# Fitting a minibinder to a papain-like amidase

A phenylalanine at the end of a helix, right after a proline, is the landmark of this site, which also includes a greasy helical face and several loops. The target is a permuted papain-like amidase from Bacillaceae (YaeF/YiiX, C92 family), possibly a single domain of it. Every structure and verdict here comes from prediction, not from measured affinity.

Target sequence: MANVYILLTKTGTFFSQAIGLYTKEPYNHVSISIDKELTELYSFGRKKTCNPLRAGFVKENIQDGVYAKFPDTTCEVYALQVSKRQKEKIERTIRHFKQNKNDYRYNLLGIAAVPFGKSLERKYAYFCSQFVATVLKMAGIELWDKPLGLITPGEYRSTRLLQKVYEGPLSTYIATLTEEKPVSIQQKMIQV

Starting binder, a helix and three strands: MSEKIKRQLKLAAVYASSFLGDEENGSLTMKLSQSDSDPNKYSNKMKIKVGKYTITISVKEKID

Predicted starting complex, target first:
Amino acid sequence: MANVYILLTKTGTFFSQAIGLYTKEPYNHVSISIDKELTELYSFGRKKTCNPLRAGFVKENIQDGVYAKFPDTTCEVYALQVSKRQKEKIERTIRHFKQNKNDYRYNLLGIAAVPFGKSLERKYAYFCSQFVATVLKMAGIELWDKPLGLITPGEYRSTRLLQKVYEGPLSTYIATLTEEKPVSIQQKMIQV
Amino acid sequence: MSEKIKRQLKLAAVYASSFLGDEENGSLTMKLSQSDSDPNKYSNKMKIKVGKYTITISVKEKID
Repeated sequence: MANVYILLTKTGTFFSQAIGLYTKEPYNHVSISIDKELTELYSFGRKKTCNPLRAGFVKENIQDGVYAKFPDTTCEVYALQVSKRQKEKIERTIRHFKQNKNDYRYNLLGIAAVPFGKSLERKYAYFCSQFVATVLKMAGIELWDKPLGLITPGEYRSTRLLQKVYEGPLSTYIATLTEEKPVSIQQKMIQV
Repeated sequence: MSEKIKRQLKLAAVYASSFLGDEENGSLTMKLSQSDSDPNKYSNKMKIKVGKYTITISVKEKID
């Protein structure tokens, strides 16, 4: 058996915090990683450029970009236990997005359709939660019985197959992985 | 406006705020309108300001 990881974040901007209070959603962004150190972390979002039309598939770095700009970003990290075959399918799907990233865009049209209760599925456009749910579905992992464009960040937090392994500032997450490092004590780290 | 639609509008706001990411001076507006000829059909005009850009997206449910 193997694991993949789901990262839920909220940046420290006043707007993101205000939206979080209004909606009662503590997080507004979802990413998937194939490692617990979050070095292979993927989602859909804006790149560093000012051009929002180029938003799409991104490899995220928790020590760079938006996370470096907002060091008080809060997060939850979840582990999902998968078979080795399922992990291989997830890696293959992520590789497909990496190899074809210029074909993919952020699904703003899909977000605009959400208030109607519609999951607008477009071949080359995703938003973050939709992307993560799609990657899991392509590996045969369906966590919900509803359209993937309607999955909330909160629903990632409440599914029985995801095990929370961390909650707190993103900036301190890596330190918690090594805090019990001496030798065999590594097996005492939070595990799924 | 029903409670279901209010919840869906909040979800859309959450994902639009994710798109704004590191933008400190961004804004989001949504104007949800109900069809006069079919009360179960809606349109949404979503406007996002990010940097020097304004993105307007209009979605309207088709009336049969």

Mutations are always in the binder, and target residues are marked as such.

1. Q: What does leucine do in place of Lys10, a helix residue resting on target Tyr22 and Thr23?

A: It is predicted to diminish binding sharply, leaving no reliable pose. This spot may prefer a long, polar-tipped side chain.

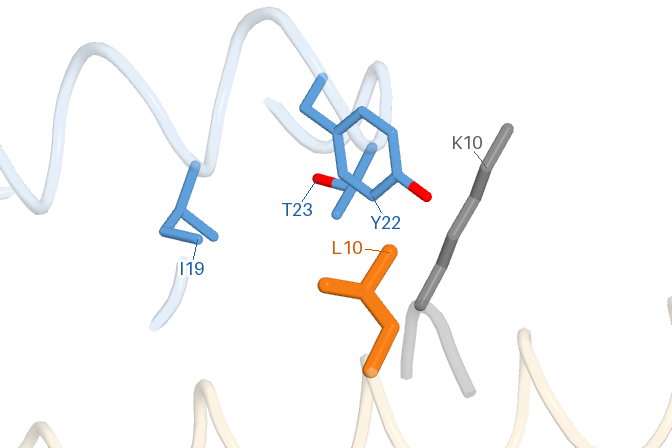
Leucine (orange) in place of Lys10 (gray), overlaid on the earlier pose, with target Ile19, Tyr22 and Thr23 (blue). In every panel, a dashed line is a polar contact in that particular model; the discussion ignores those that don't recur across predictions.

2. Q: How about glycine, phenylalanine, asparagine and valine in place of Ala13, Ala16, Ser17 and Leu28, respectively? The helical alanines graze target Ile19 and Ile111. Ser17 hydrogen-bonds to target Asn28 and, like strand residue Leu28, touches target Phe15.

A: The mutant ranks far lower and cannot be placed confidently. Crowding or a loosened helix could be responsible.

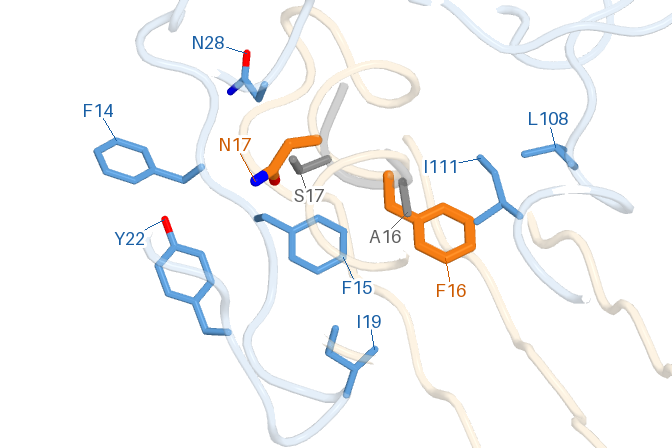
Asparagine in place of Ser17 and phenylalanine in place of Ala16, near target Phe15, Asn28 and Ile111.

3. Q: What follows from tyrosine in place of Asp22 and lysine in place of Val59? Loop residue Asp22 forms a salt bridge with target Arg46, while Val59, on the third strand, meets target Leu109, Ala112 and Phe116.

A: The pair underperforms in silico, with no trustworthy pose. Losing the bridge or putting charge on a greasy patch might explain it.

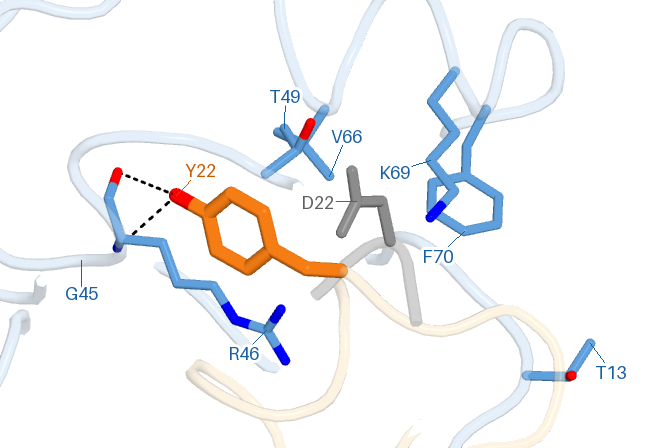
Tyrosine in place of Asp22, near target Arg46, Val66 and Phe70.

4. Q: What about histidine in place of Tyr15, which lies against target Ile111, Phe127 and Pro153 and hydrogen-bonds to target Ile151's backbone?

A: This is predicted to boost binding and becomes the current lead. His15 keeps target Ile111 and Phe127, with hydrogen bonds now to target Tyr106 and Gly149. The smaller polar ring may fit more comfortably.

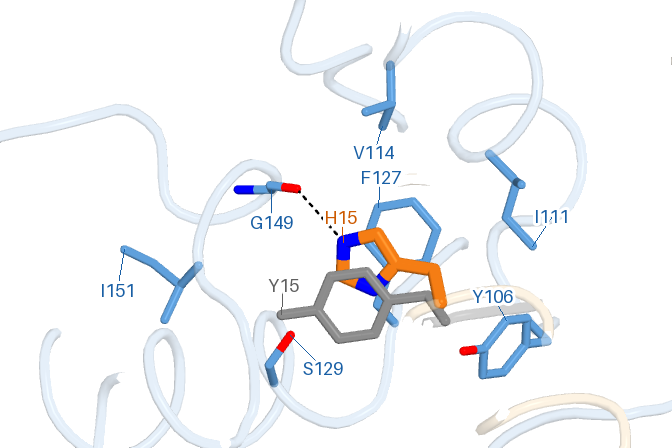
Histidine in place of Tyr15, among target Tyr106, Ile111, Phe127 and Gly149.

5. Q: How do the strands take leucine in place of Asn44 and methionine in place of Val59? Both originals touch target Phe116; Asn44 also hydrogen-bonds to target Ala112's backbone.

A: The mutant ranks higher, and both mutations stay. Leu44 covers target Ala112, Pro115 and Phe116, while Met59 also reaches target Leu109 and Ala113. Together, their nonpolar packing probably outweighs the lost hydrogen bond.

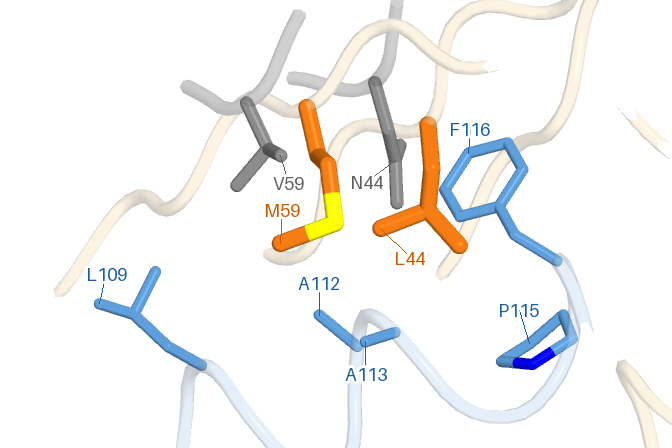
Leucine in place of Asn44 and methionine in place of Val59, over target Ala112, Pro115 and Phe116.

6. Q: And methionine in place of Leu11, a helix residue now touching target Glu25?

A: It outperforms the current lead by a wide margin in silico and takes over. Met11 lies against target Val114, Leu150 and Thr152, and binder Gln8 gains a hydrogen bond to target Pro115's backbone. Shedding leucine's shape may let the helix settle.

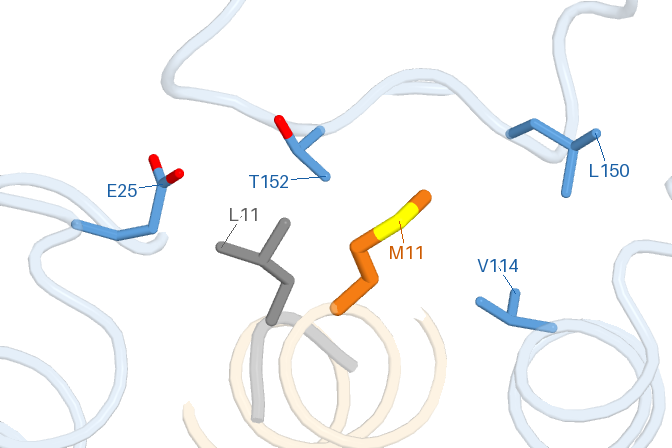
Methionine in place of Leu11, with target Glu25, Val114, Leu150 and Thr152.

7. Q: What comes of tyrosine in place of Gln8 and glutamate in place of Met59? Gln8 makes that new hydrogen bond, and Met59 covers target Ala112, Ala113 and Phe116.

A: The combination is expected to hurt. Tyr8 touches target Pro115 and Gly117 without the bond, and Glu59 retains only target Phe116. Charge again seems ill-suited to position 59, though it is not tested alone.

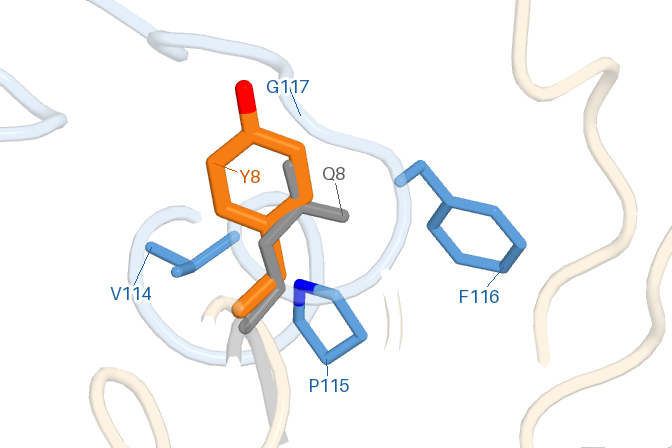
Tyrosine in place of Gln8, beside target Pro115 and Gly117.

8. Q: What about arginine, aspartate, methionine and valine in place of Lys10, Met11, Leu32 and Ile63, respectively? Lys10 touches target Tyr22 and Thr23, Met11 the patch around target Thr152, and the other two, from a strand and the tail, target Phe116.

A: The set is expected to help and becomes the current lead. Arg10 keeps target Thr23, Asp11 only target Thr152, and Val63 target Phe116. Met32 adds target Pro115, and binder Asp64 gains a backbone hydrogen bond with target Phe116. That closer wrap may offset thinner helix contacts and binder Asp22's lost salt bridge, but no mutation earns individual credit.

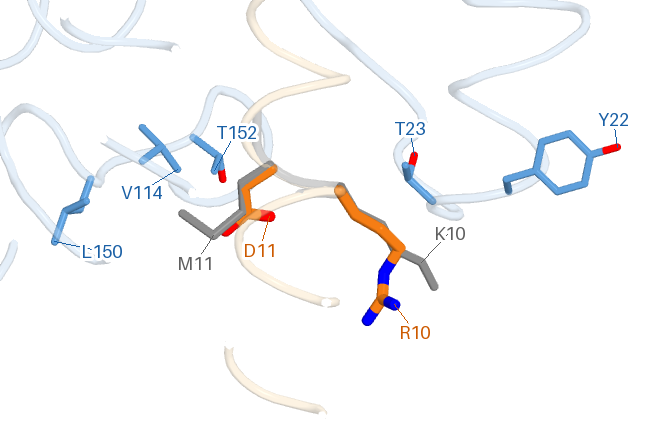
Arginine in place of Lys10 and aspartate in place of Met11, near target Thr23 and Thr152.

9. Q: How does the binder fare with threonine in place of both Arg10 and Asp11, leucine in place of Ser17 and phenylalanine in place of Met46? These touch target Thr23, Thr152, Asn28 and Ile111, respectively.

A: It ranks lower. Most contacts survive, but Leu17 loses serine's hydrogen bond to target Asn28 and its packing on target Phe15, making it a plausible suspect.

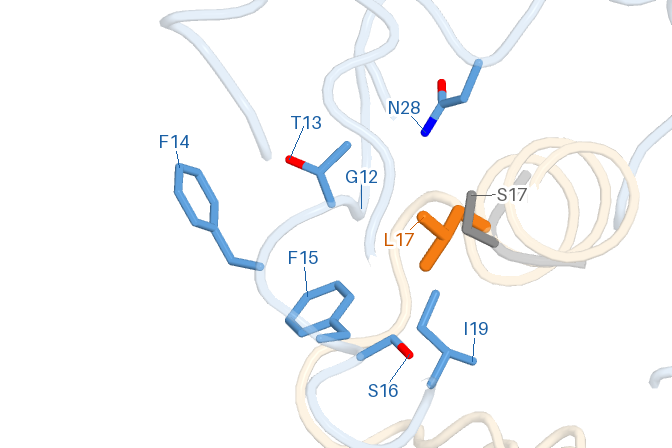
Leucine in place of Ser17, near target Phe15 and Asn28.

10. Q: What does leucine do in place of terminal Asp64, which forms a salt bridge with target Lys118?

A: The ranking holds about level, so the current lead stays. The backbone bond to target Phe116 survives, and binder Glu61 takes up the bridge, perhaps compensating.

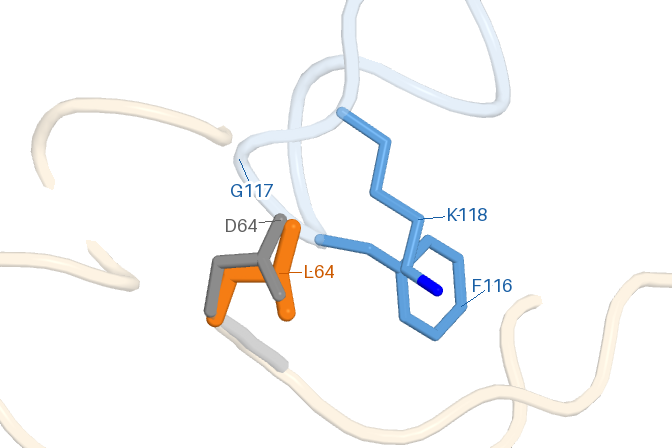
Leucine in place of Asp64, beside target Phe116 and Lys118.

11. Q: What about valine in place of Ala13, which faces target Ile19 from the helix?

A: Predicted binding hardly changes, and alanine stays. Val13 adds target Tyr22 and Thr23, but valine's poorer helix propensity may cancel that benefit.

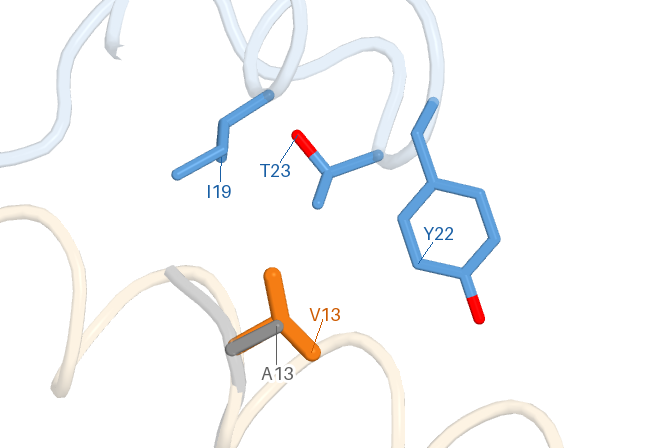
Valine in place of Ala13, facing target Ile19, Tyr22 and Thr23.

12. Q: And valine in place of Ile57, a strand residue lying on target Leu108 and Leu109?

A: It is roughly a tie in silico, and isoleucine remains. Val57 touches target Ala112 instead, apparently an even trade along the nonpolar face.

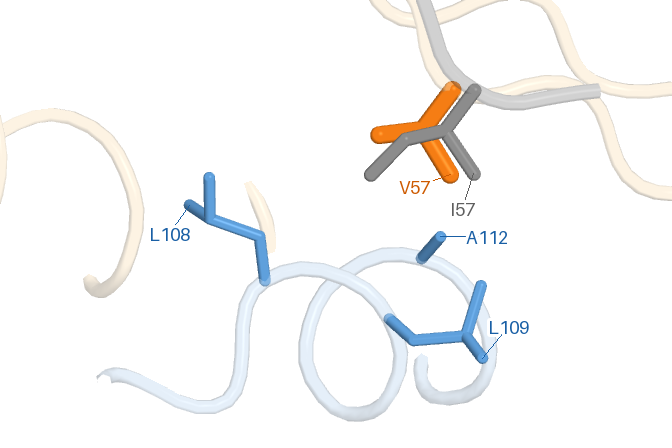
Valine in place of Ile57, near target Leu108, Leu109 and Ala112.

13. Q: What happens with aspartate in place of Val14 and glycine in place of Tyr53? Val14 meets target Thr23, Glu25 and Asn28; Tyr53, on the third strand, covers target Asn51 and Pro52.

A: A steep drop in binding is predicted. Asp14 and binder Asp11 both sit near target Glu25, while Gly53 scarcely reaches target Pro52. Repulsion and lost packing could both contribute.

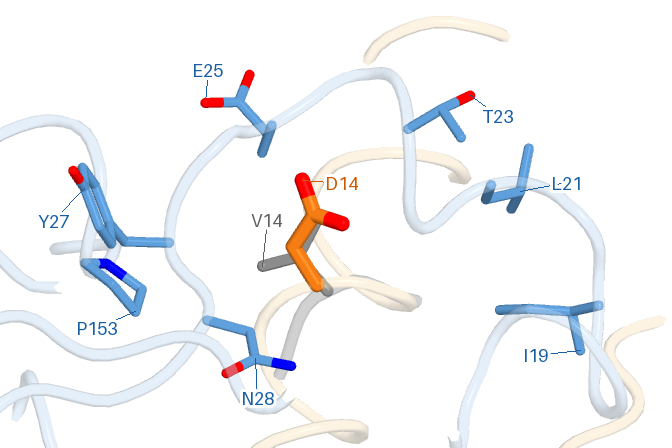
Aspartate in place of Val14, near target Thr23, Glu25 and Asn28.

14. Q: How about asparagine in place of Gln8, the hydrogen-bond partner of target Pro115?

A: The mutant ranks about the same and is not kept. The shorter amide still touches the proline but loses the bond, which therefore looks dispensable.

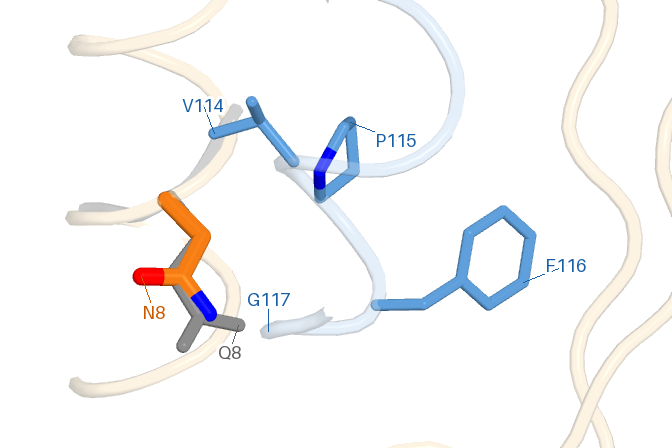
Asparagine in place of Gln8, beside target Pro115.

15. Q: What follows from threonine, asparagine, tryptophan and leucine in place of Asp11, Met32, Ile57 and Met59, respectively? Asp11 touches target Thr152; the others line the target helix from Leu108 to Phe116.

A: This mutant underperforms heavily in silico. Thr11 adds target Val114, but Asn32 has no lasting contact, Trp57 trades target Leu109 for Ala112, and Leu59 loses target Ala113. A disrupted fit along that helix is one possible cause.

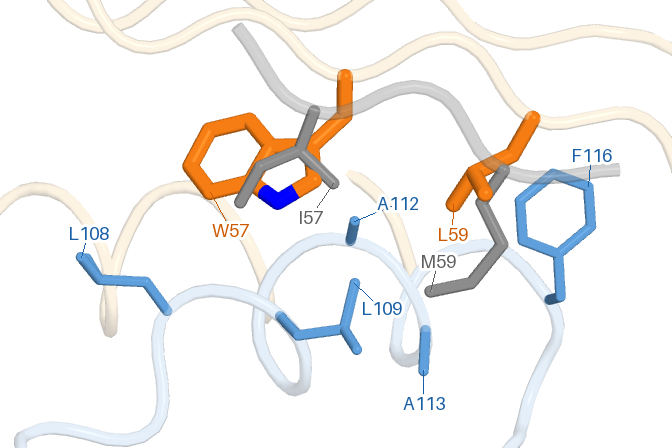
Tryptophan in place of Ile57 and leucine in place of Met59, along target Leu108, Ala112 and Phe116.

16. Q: What about tyrosine in place of Met30 and isoleucine in place of Leu44? On the strands, Met30 brushes target Pro115, and Leu44 rests on target Ala112 and Phe116.

A: The pair is predicted to diminish binding. Tyr30 finds target Ile19, and Ile44 swaps target Ala112 for Pro115. These contacts offer no clear explanation.

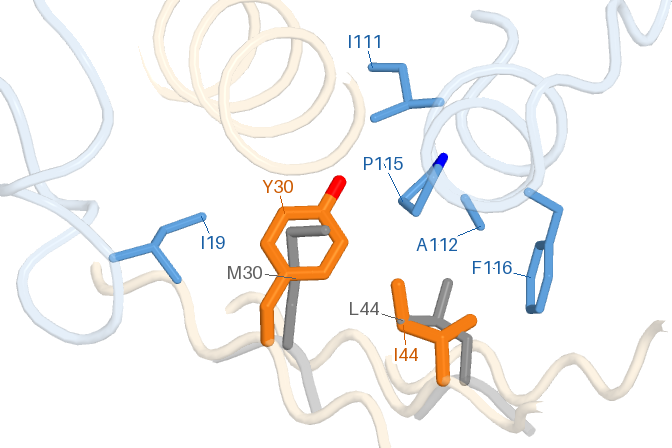
Tyrosine in place of Met30 and isoleucine in place of Leu44, with target Ile19, Ala112, Pro115 and Phe116.

17. Q: How do aspartate, tryptophan, leucine and proline fare in place of Ile5, Phe19, Ile57 and Val63, respectively? Helix residue Ile5 grazes target Pro115, and Phe19 nestles among target Arg46, Pro52, Ala55, Tyr106 and Leu108. Ile57 touches target Leu108 and Leu109, and Val63 target Phe116.

A: The mutant ranks much lower. Trp19 keeps the same neighbours, but Leu57 loses target Leu109, and Asp5 and Pro63 make no stable contact. Crowding by tryptophan or a looser hold on target Phe116 could be responsible.

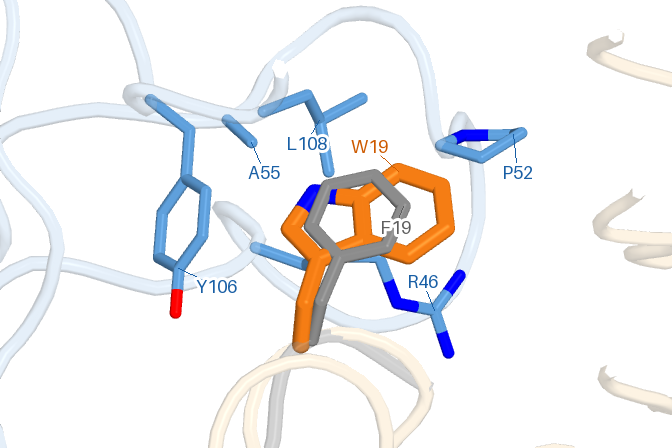
Tryptophan in place of Phe19, among target Arg46, Pro52, Ala55, Tyr106 and Leu108.

The best design overall is mutant 8, which ranks far above the start and has a confidently predicted interface. It carries Arg10, Asp11, His15, Met32, Leu44, Met59 and Val63.

Final sequence: MSEKIKRQLRDAAVHASSFLGDEENGSLTMKMSQSDSDPNKYSLKMKIKVGKYTITISMKEKVD

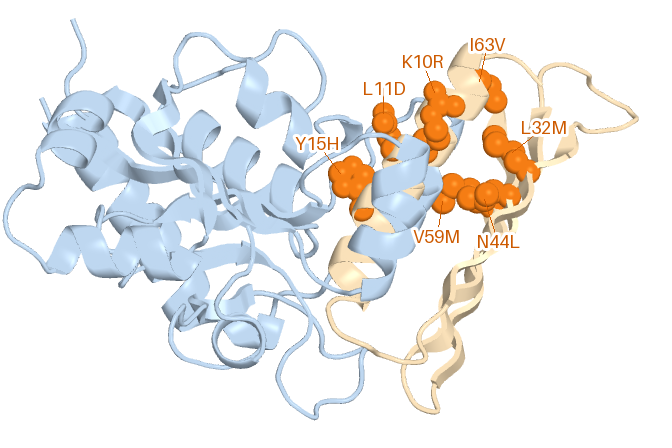
The final complex, with the target pale blue, the binder pale orange and the mutated side chains as orange spheres.

What does this target want? The predictions favor nonpolar cover from target Leu108 to Phe116, supplied by binder Met32, Leu44, Met46, Met59 and isoleucine or valine at 57. On the binder helix, they favor histidine over tyrosine at 15 and a long basic residue at 10. At 11, methionine beats leucine, yet aspartate appears in the best design. Every lead retains Phe19 in its pocket, Ser17 and Ser18 for hydrogen bonds near target Asn28, and Tyr53 over target Pro52. Binder positions 8, 13 and 64 each tolerate an alternative.

The predictions argue against leucine at binder position 10. More tentatively, since these mutations come in groups, they disfavor charge at 59, acid at 14 beside target Glu25, larger side chains at 17 or 19, and stripping away the packing at 32 or 53.